Mutating an antibody Fv against a PqqD family chaperone

The target is a lasso peptide biosynthesis PqqD family chaperone from Chloroflexota: MITLKSSVVYNSQHVVATEVDQDVVILNSQSGKYFGLDEVGARVWELVQTPQRVEDIVETIYNEYDVDKQQCQEDLTLLLEQLQESGLVQVL

The starting Fv, with VH and VL each numbered sequentially: VH: EVQLVESGGGLVQPGGSLRLSCAASEFTISKHHMSWVRQAPGKGLEWVSVILKGGLTLYADSVKGRFTISRDNSKNTLYLQMNSLRAEDTGVYYCARGKLTYIEYWGQGTLVTVSS VL: DIQMTQSPSSLSASVGDRVTITCQASQDIFRRLNWYQQKPGKAPKLLIFDASRLQTGVPSRFSASGSGTDFTFTISSLQPEDIATYYCHQGLTLLHTFGQGTRLEIK

All structures and binding effects described here come from computational prediction, not laboratory measurement.

The first candidate is VL L92G, which removes a leucine resting on target Phe35 and Gln82. Against the target, this form is predicted to perform worse than the starting design, which remains the working design. Glycine only grazes those two residues, so the lost side-chain packing is the likely cost.

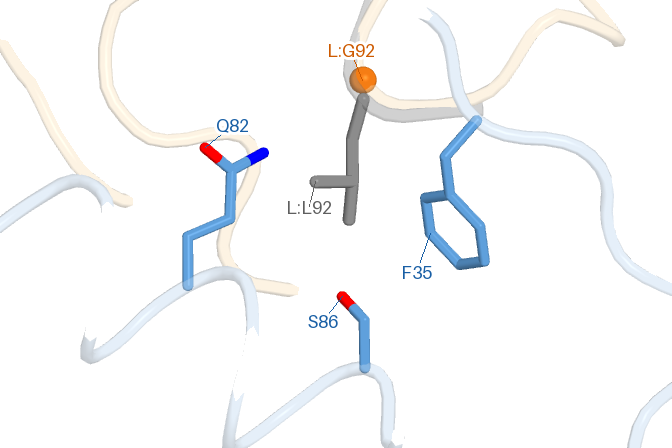
VL L92G beside target Phe35 and Gln82, with the old side chain gray, the new one orange and target residues blue. These views use one predicted model apiece and draw its polar contacts as dashes; some don't hold up in repeat predictions, and the text doesn't count them.

Next comes VH L52R+L100V. Both leucines touch target Val25, and Leu100 also reaches target Asp23 and Gly36. In this model, the pair appears to leave the binder far worse at binding and is dropped. No reliable pose emerges. A long, charged arginine may suit the valine surface poorly, but the shortening at 100 could equally be responsible.

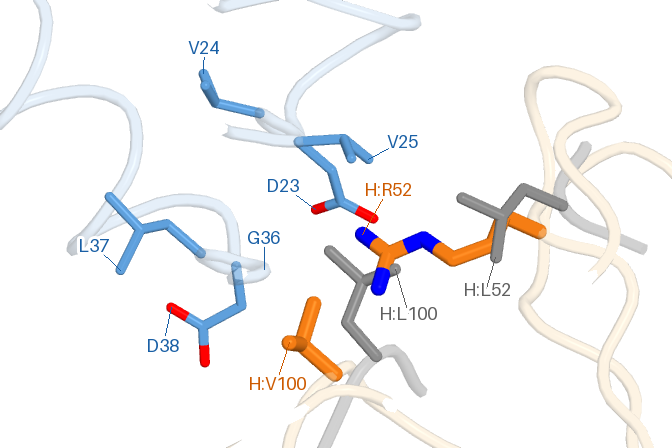
VH L52R+L100V near target Asp23, Val25 and Gly36.

VL F30L replaces a ring lying against the target helix at Glu81, Gln82 and Glu85. Swapping it in is predicted to give a much weaker binder, so Phe30 stays. The model cannot place the Fv with confidence. Leucine is also hydrophobic, which suggests that the ring's size or flat shape matters.

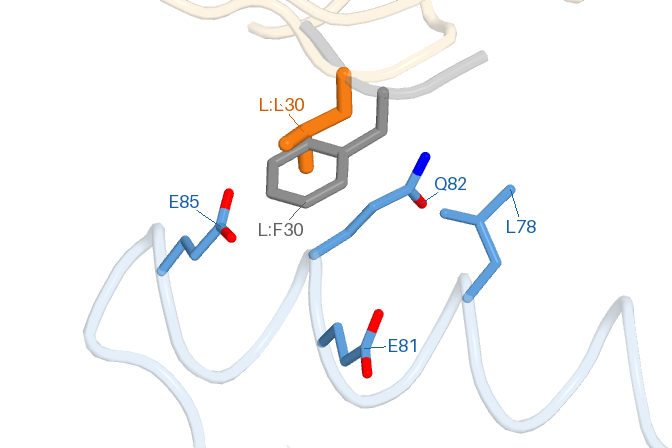
VL F30L by target Glu81, Gln82 and Glu85.

VH L52S shrinks a leucine that contacts target Val25. This form is predicted to perform better and becomes the working design. Serine makes no lasting contact, but VH Leu56 now covers target Val25 and VH Leu100 gains a backbone hydrogen bond to target Asp38. The smaller residue probably lets neighboring loops settle differently.

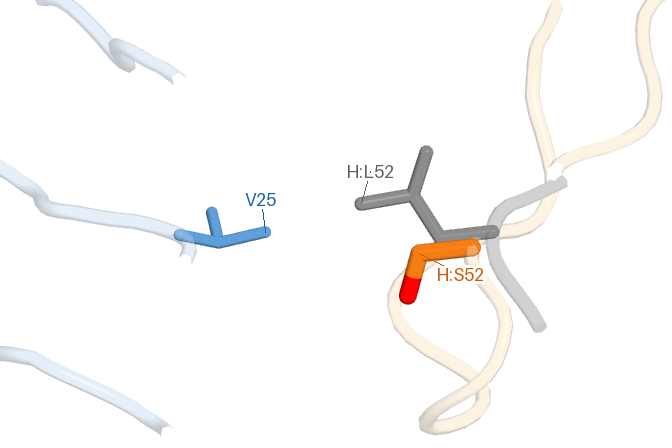
VH L52S beside target Val25.

VL F30Y+L92N alters the ring on the target's Glu81 to Glu85 stretch and the leucine on target Phe35 and Gln82. The modelled binder appears far worse at binding, and neither mutation is kept. Tyr30 hydrogen-bonds to target Glu85 and Asn92 to target Gln82, while VL Arg32 loses its own bond to that glutamine. The new polar contacts may not repay the packing and bonding they displace.

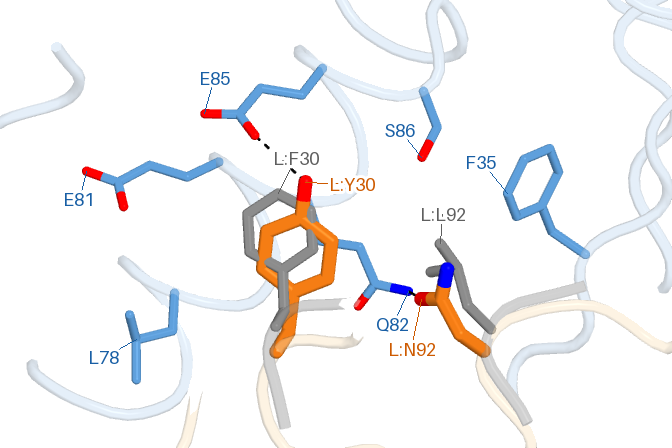
VL F30Y+L92N with target Phe35, Gln82 and Glu85.

VL L92N+T93V changes two neighbors that both touch target Phe35, with Leu92 also on target Gln82. Swapping them in is expected to weaken binding, so the working design stands. Val93 lies against target Lys33 and Phe35. Asn92 bonds to target Gln82 but leaves Phe35, and VL Arg32 again loses its bond, hinting at competition for the glutamine.

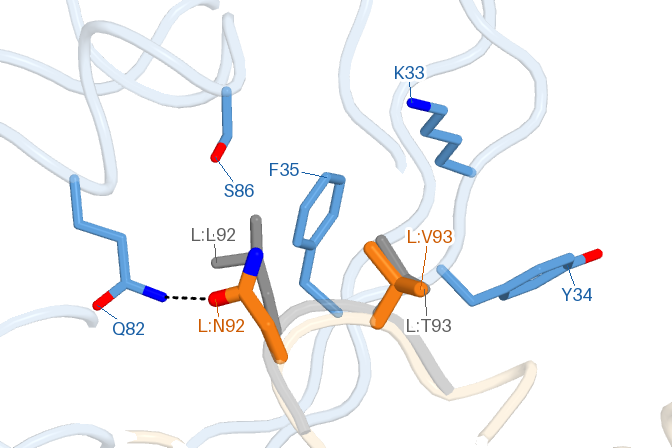
VL L92N+T93V with target Lys33, Phe35 and Gln82.

VL L92N alone replaces the same leucine on target Phe35 and Gln82. Its predicted performance is worse than the working design's, and it is set aside. Asn92 bonds to target Gln82 with no other contacts lost elsewhere, so competition is not needed to explain the drop. In these surroundings, one hydrogen bond seems a poor trade for leucine's packing.

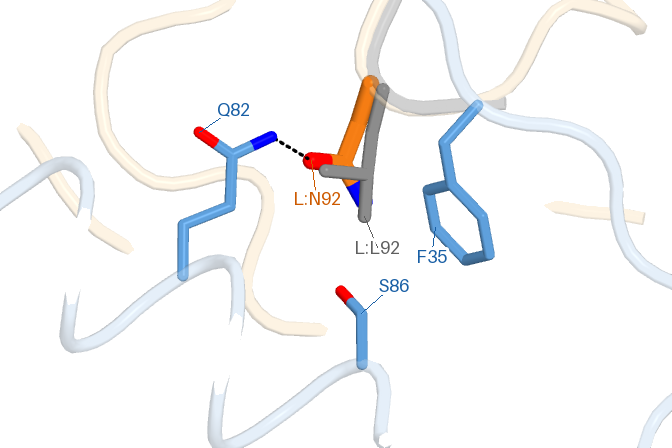
VL L92N beside target Phe35 and Gln82.

VL F30Y+R32Y changes the phenylalanine on target Glu81, Gln82 and Glu85, and the arginine bonded to target Gln82. In this model, the pair appears to improve binding, and it joins VH L52S in the working design. Tyr30 shifts onto target Leu78 and Leu79 while retaining Gln82, Tyr32 also meets target Leu79, and VL Asp28 gains a backbone hydrogen bond to target Gln82. Two rings plausibly cover this leucine patch well, though neither mutation can be credited alone.

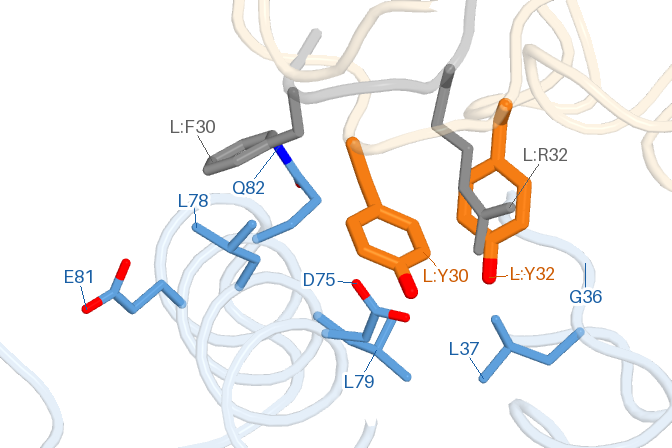
VL F30Y+R32Y with target Leu78, Leu79 and Gln82.

In VL T93I+L94G, the original threonine touches target Phe35, while the leucine touches target Val25, Tyr34 and Phe35 and pairs backbone to backbone with Tyr34. Swapping these in is predicted to weaken binding greatly, and both are discarded. There is no trustworthy pose. Glycine removes packing and may loosen the backbone pairing, although the bulkier isoleucine could contribute.

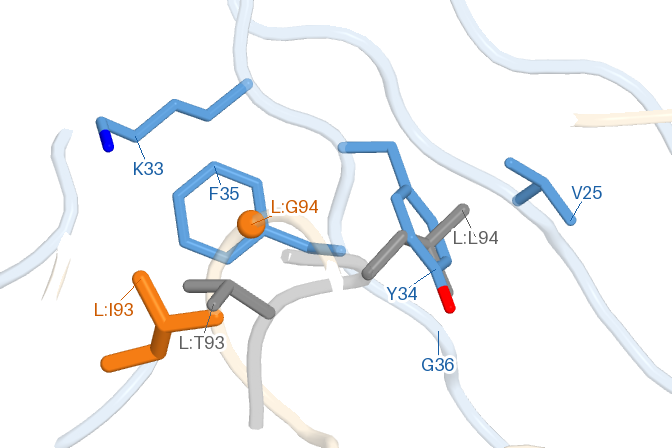
VL T93I+L94G near target Val25, Tyr34 and Phe35.

VL L92N+T93V now returns alongside the two tyrosines, again replacing a leucine on target Phe35 and Gln82 and a threonine on target Phe35. This form is predicted to outperform the working design and takes its place. Asn92 bonds to target Gln82 as before, but also forms a backbone hydrogen bond with target Gly36. Val93 meets target Lys33 and Phe35, VL Gln27 bonds to target Lys33, and VH Leu100 and Thr101 reach target Val24 and Leu37, respectively. The tyrosines probably reseat the Fv so that this loop pairs more fully with the target strand. The same mutations can thus have opposite effects in different surroundings.

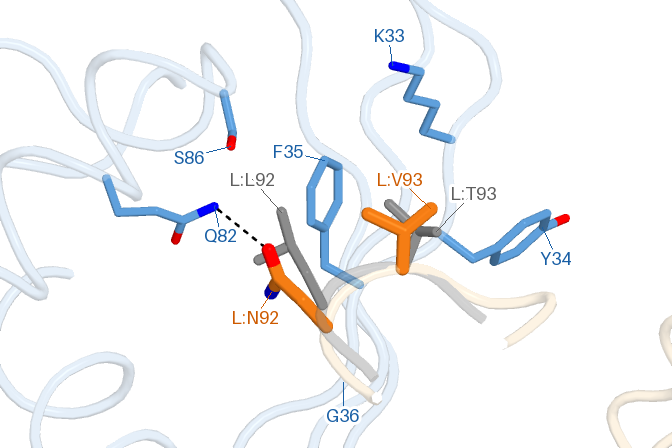
VL L92N+T93V with target Lys33, Phe35, Gly36 and Gln82.

The next candidate combines VH L56F+VL R31E. The leucine sits on target Val25 and Tyr34, and the arginine just brushes target Asp75. The model suggests far poorer binding, so both are dropped. Phe56 keeps the same partners and Glu31 bonds to target Gln82, but VH contacts with target Val20, Val24 and Leu37 disappear. Extra bulk, or added negative charge near an acidic surface, may shift the Fv.

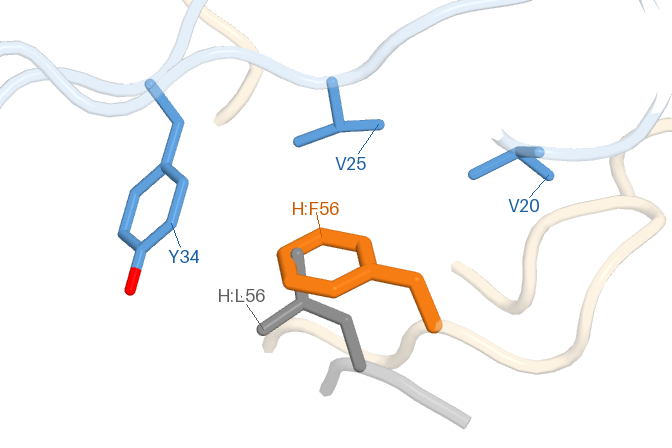
VH L56F with target Val20, Val25 and Tyr34.

VL D28N+Y30H changes an aspartate whose backbone bonds to target Gln82 and whose charge lies near target Glu85. It also replaces the tyrosine that covers target Leu78, Leu79 and Gln82 and now bonds to the backbone of target Asp75. The swap is expected to make a much weaker binder and is not kept. Asn28 bonds to target Glu85, but His30 retains only target Gln82. Uncovering the leucines probably outweighs any relief of charge repulsion.

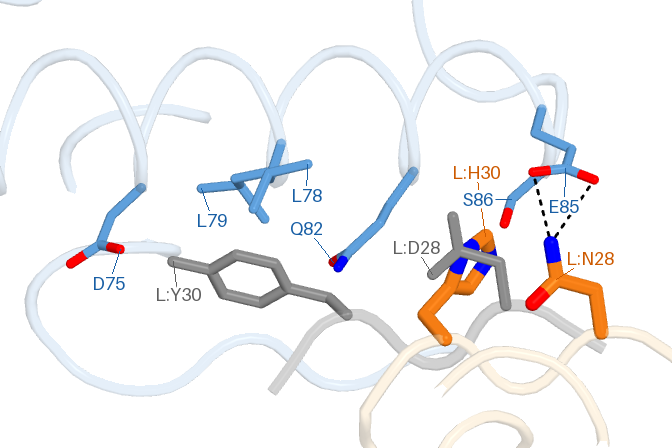
VL D28N+Y30H with target Asp75, Leu78, Leu79, Gln82 and Glu85.

VL D28Y alone replaces that aspartate beside target Gln82 and Glu85. This form is predicted to perform far worse, so Asp28 stays. Tyr28 touches target Gln82 without the backbone bond, and VL Gln27 loses target Lys33, although VL Arg31 gains a salt bridge to target Asp75. The aspartate may help hold a loop shape that matters more than its awkward charge.

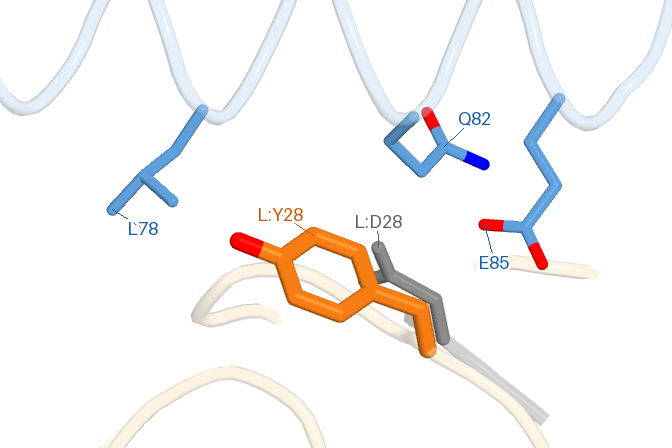
VL D28Y with target Leu78, Gln82 and Glu85.

VL Y32S removes a ring that now lies on target Leu37 and Asp38, hydrogen-bonding to both the backbone and side chain of Asp38. In this model, binding appears far worse, and the tyrosine is retained. Serine finds no stable partner, and new bonds from VH Leu100 and Thr101 to target Asp38 do not compensate. A hydroxyl apparently needs the ring's reach and packing to be useful here.

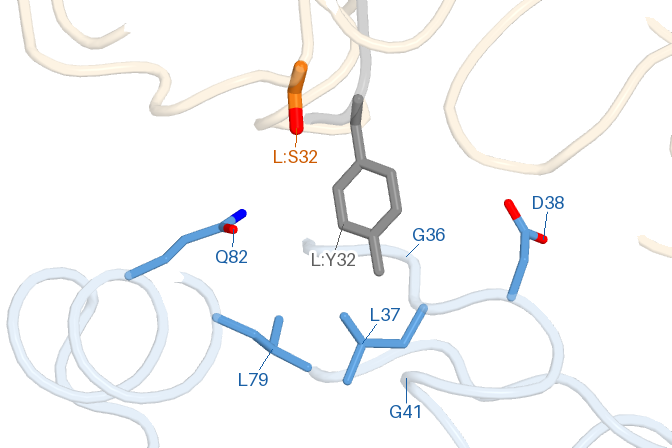
VL Y32S with target Leu37 and Asp38.

VH K53R+VL Y32N replaces that same tyrosine on target Leu37 and Asp38, plus a lysine that touches target Val20 and forms a salt bridge with target Asp23. Swapping them in is predicted to give a far weaker binder, and both are left behind. Arg53 keeps the bridge and adds a bond to the backbone of target Val20, while Asn32 turns to target Gln82. Given the serine result, losing the ring is the likelier cause.

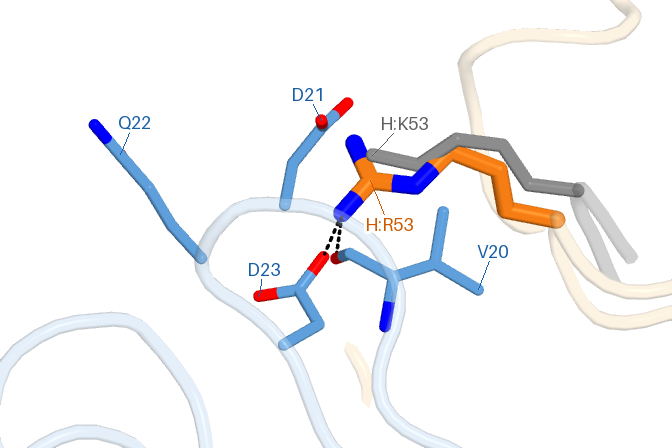
VH K53R with target Val20, Asp21 and Asp23.

VH L100R+VL L94S changes one leucine on target Val24, Val25 and Gly36 and another that rests on target Tyr34 and pairs with its backbone. Predicted performance falls far below the working design, which stands. No dependable pose is found. Both mutations put polar groups against largely nonpolar surfaces, so either could be responsible.

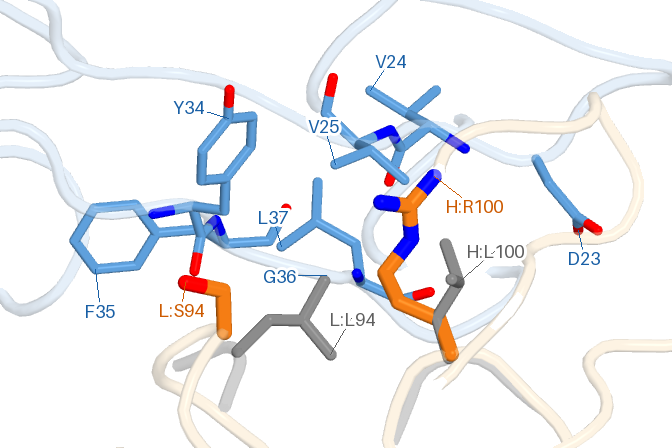
VH L100R+VL L94S laid onto the working design's pose, near target Val24, Val25, Tyr34 and Gly36.

VH L56A+VL N92D trims the leucine on target Val25 and Tyr34 and adds charge to the asparagine bonded to target Gly36 and Gln82. The modelled binder appears far worse at binding, and the pair is dropped. Its placement is uncertain. Alanine may leave a gap, while aspartate loses a side-chain hydrogen-bond donor and could be costly to bury.

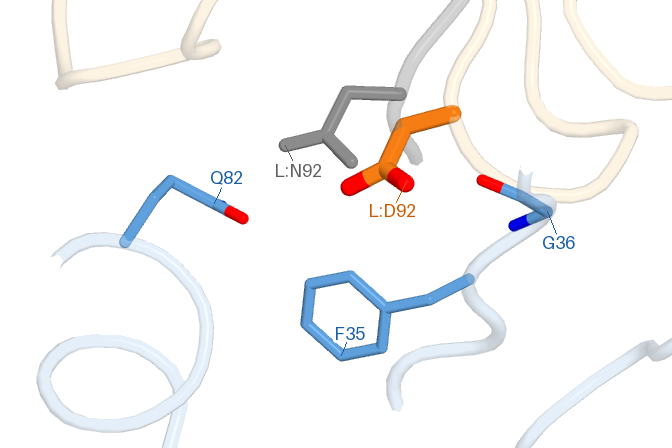
VL N92D laid onto the working design's pose, near target Phe35, Gly36 and Gln82.

VH L100K+VL D28S replaces the leucine on target Val24, Val25 and Gly36 and the aspartate against target Gln82. The swap is expected to weaken binding greatly and is not adopted. Again the model settles on no pose. Lysine may fit poorly against the valines, but every candidate altering VL Asp28 also fares badly, so the cause stays open.

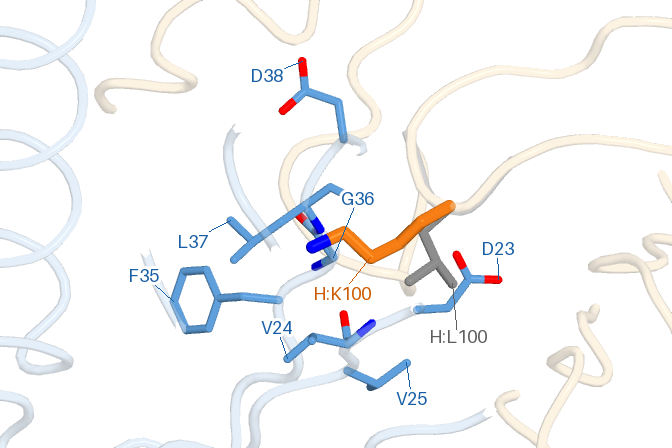
VH L100K laid onto the working design's pose, near target Val24, Val25 and Gly36.

The best design carries VH L52S and VL F30Y+R32Y+L92N+T93V, and is predicted to bind far better than the start, with a confidently modelled interface: VH: EVQLVESGGGLVQPGGSLRLSCAASEFTISKHHMSWVRQAPGKGLEWVSVISKGGLTLYADSVKGRFTISRDNSKNTLYLQMNSLRAEDTGVYYCARGKLTYIEYWGQGTLVTVSS VL: DIQMTQSPSSLSASVGDRVTITCQASQDIYRYLNWYQQKPGKAPKLLIFDASRLQTGVPSRFSASGSGTDFTFTISSLQPEDIATYYCHQGNVLLHTFGQGTRLEIK

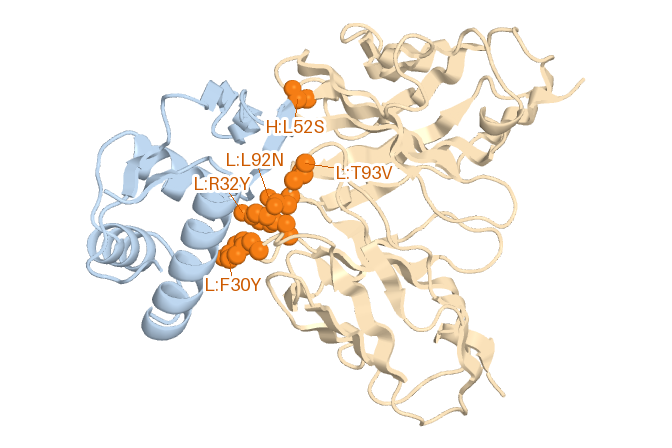
The final complex, with the target pale blue, the binder pale orange and side chains that differ from the start as orange spheres.

For this target, the predictions favor tyrosines at VL 30 and 32, covering target Leu78, Leu79 and Leu37 and bonding to target Asp75 and Asp38. With those in place, they favor VL Asn92, Val93 and Leu94 along the target strand from Lys33 to Gly36, combining backbone pairing with nonpolar packing. VL Asp28 is worth keeping against target Gln82 despite the nearby acid.

On VH, the predictions favor a small serine at 52 and retain leucines at 56, 58 and 100 over target Val24, Val25 and Tyr34, with His33 and Lys53 meeting target Asp23. They disfavor shrinking the VL aromatic residues and, less certainly because those mutations come in pairs, replacing the contacting leucines at VH 56, VH 100 and VL 94. An added hydrogen bond seldom seems to make up for lost packing.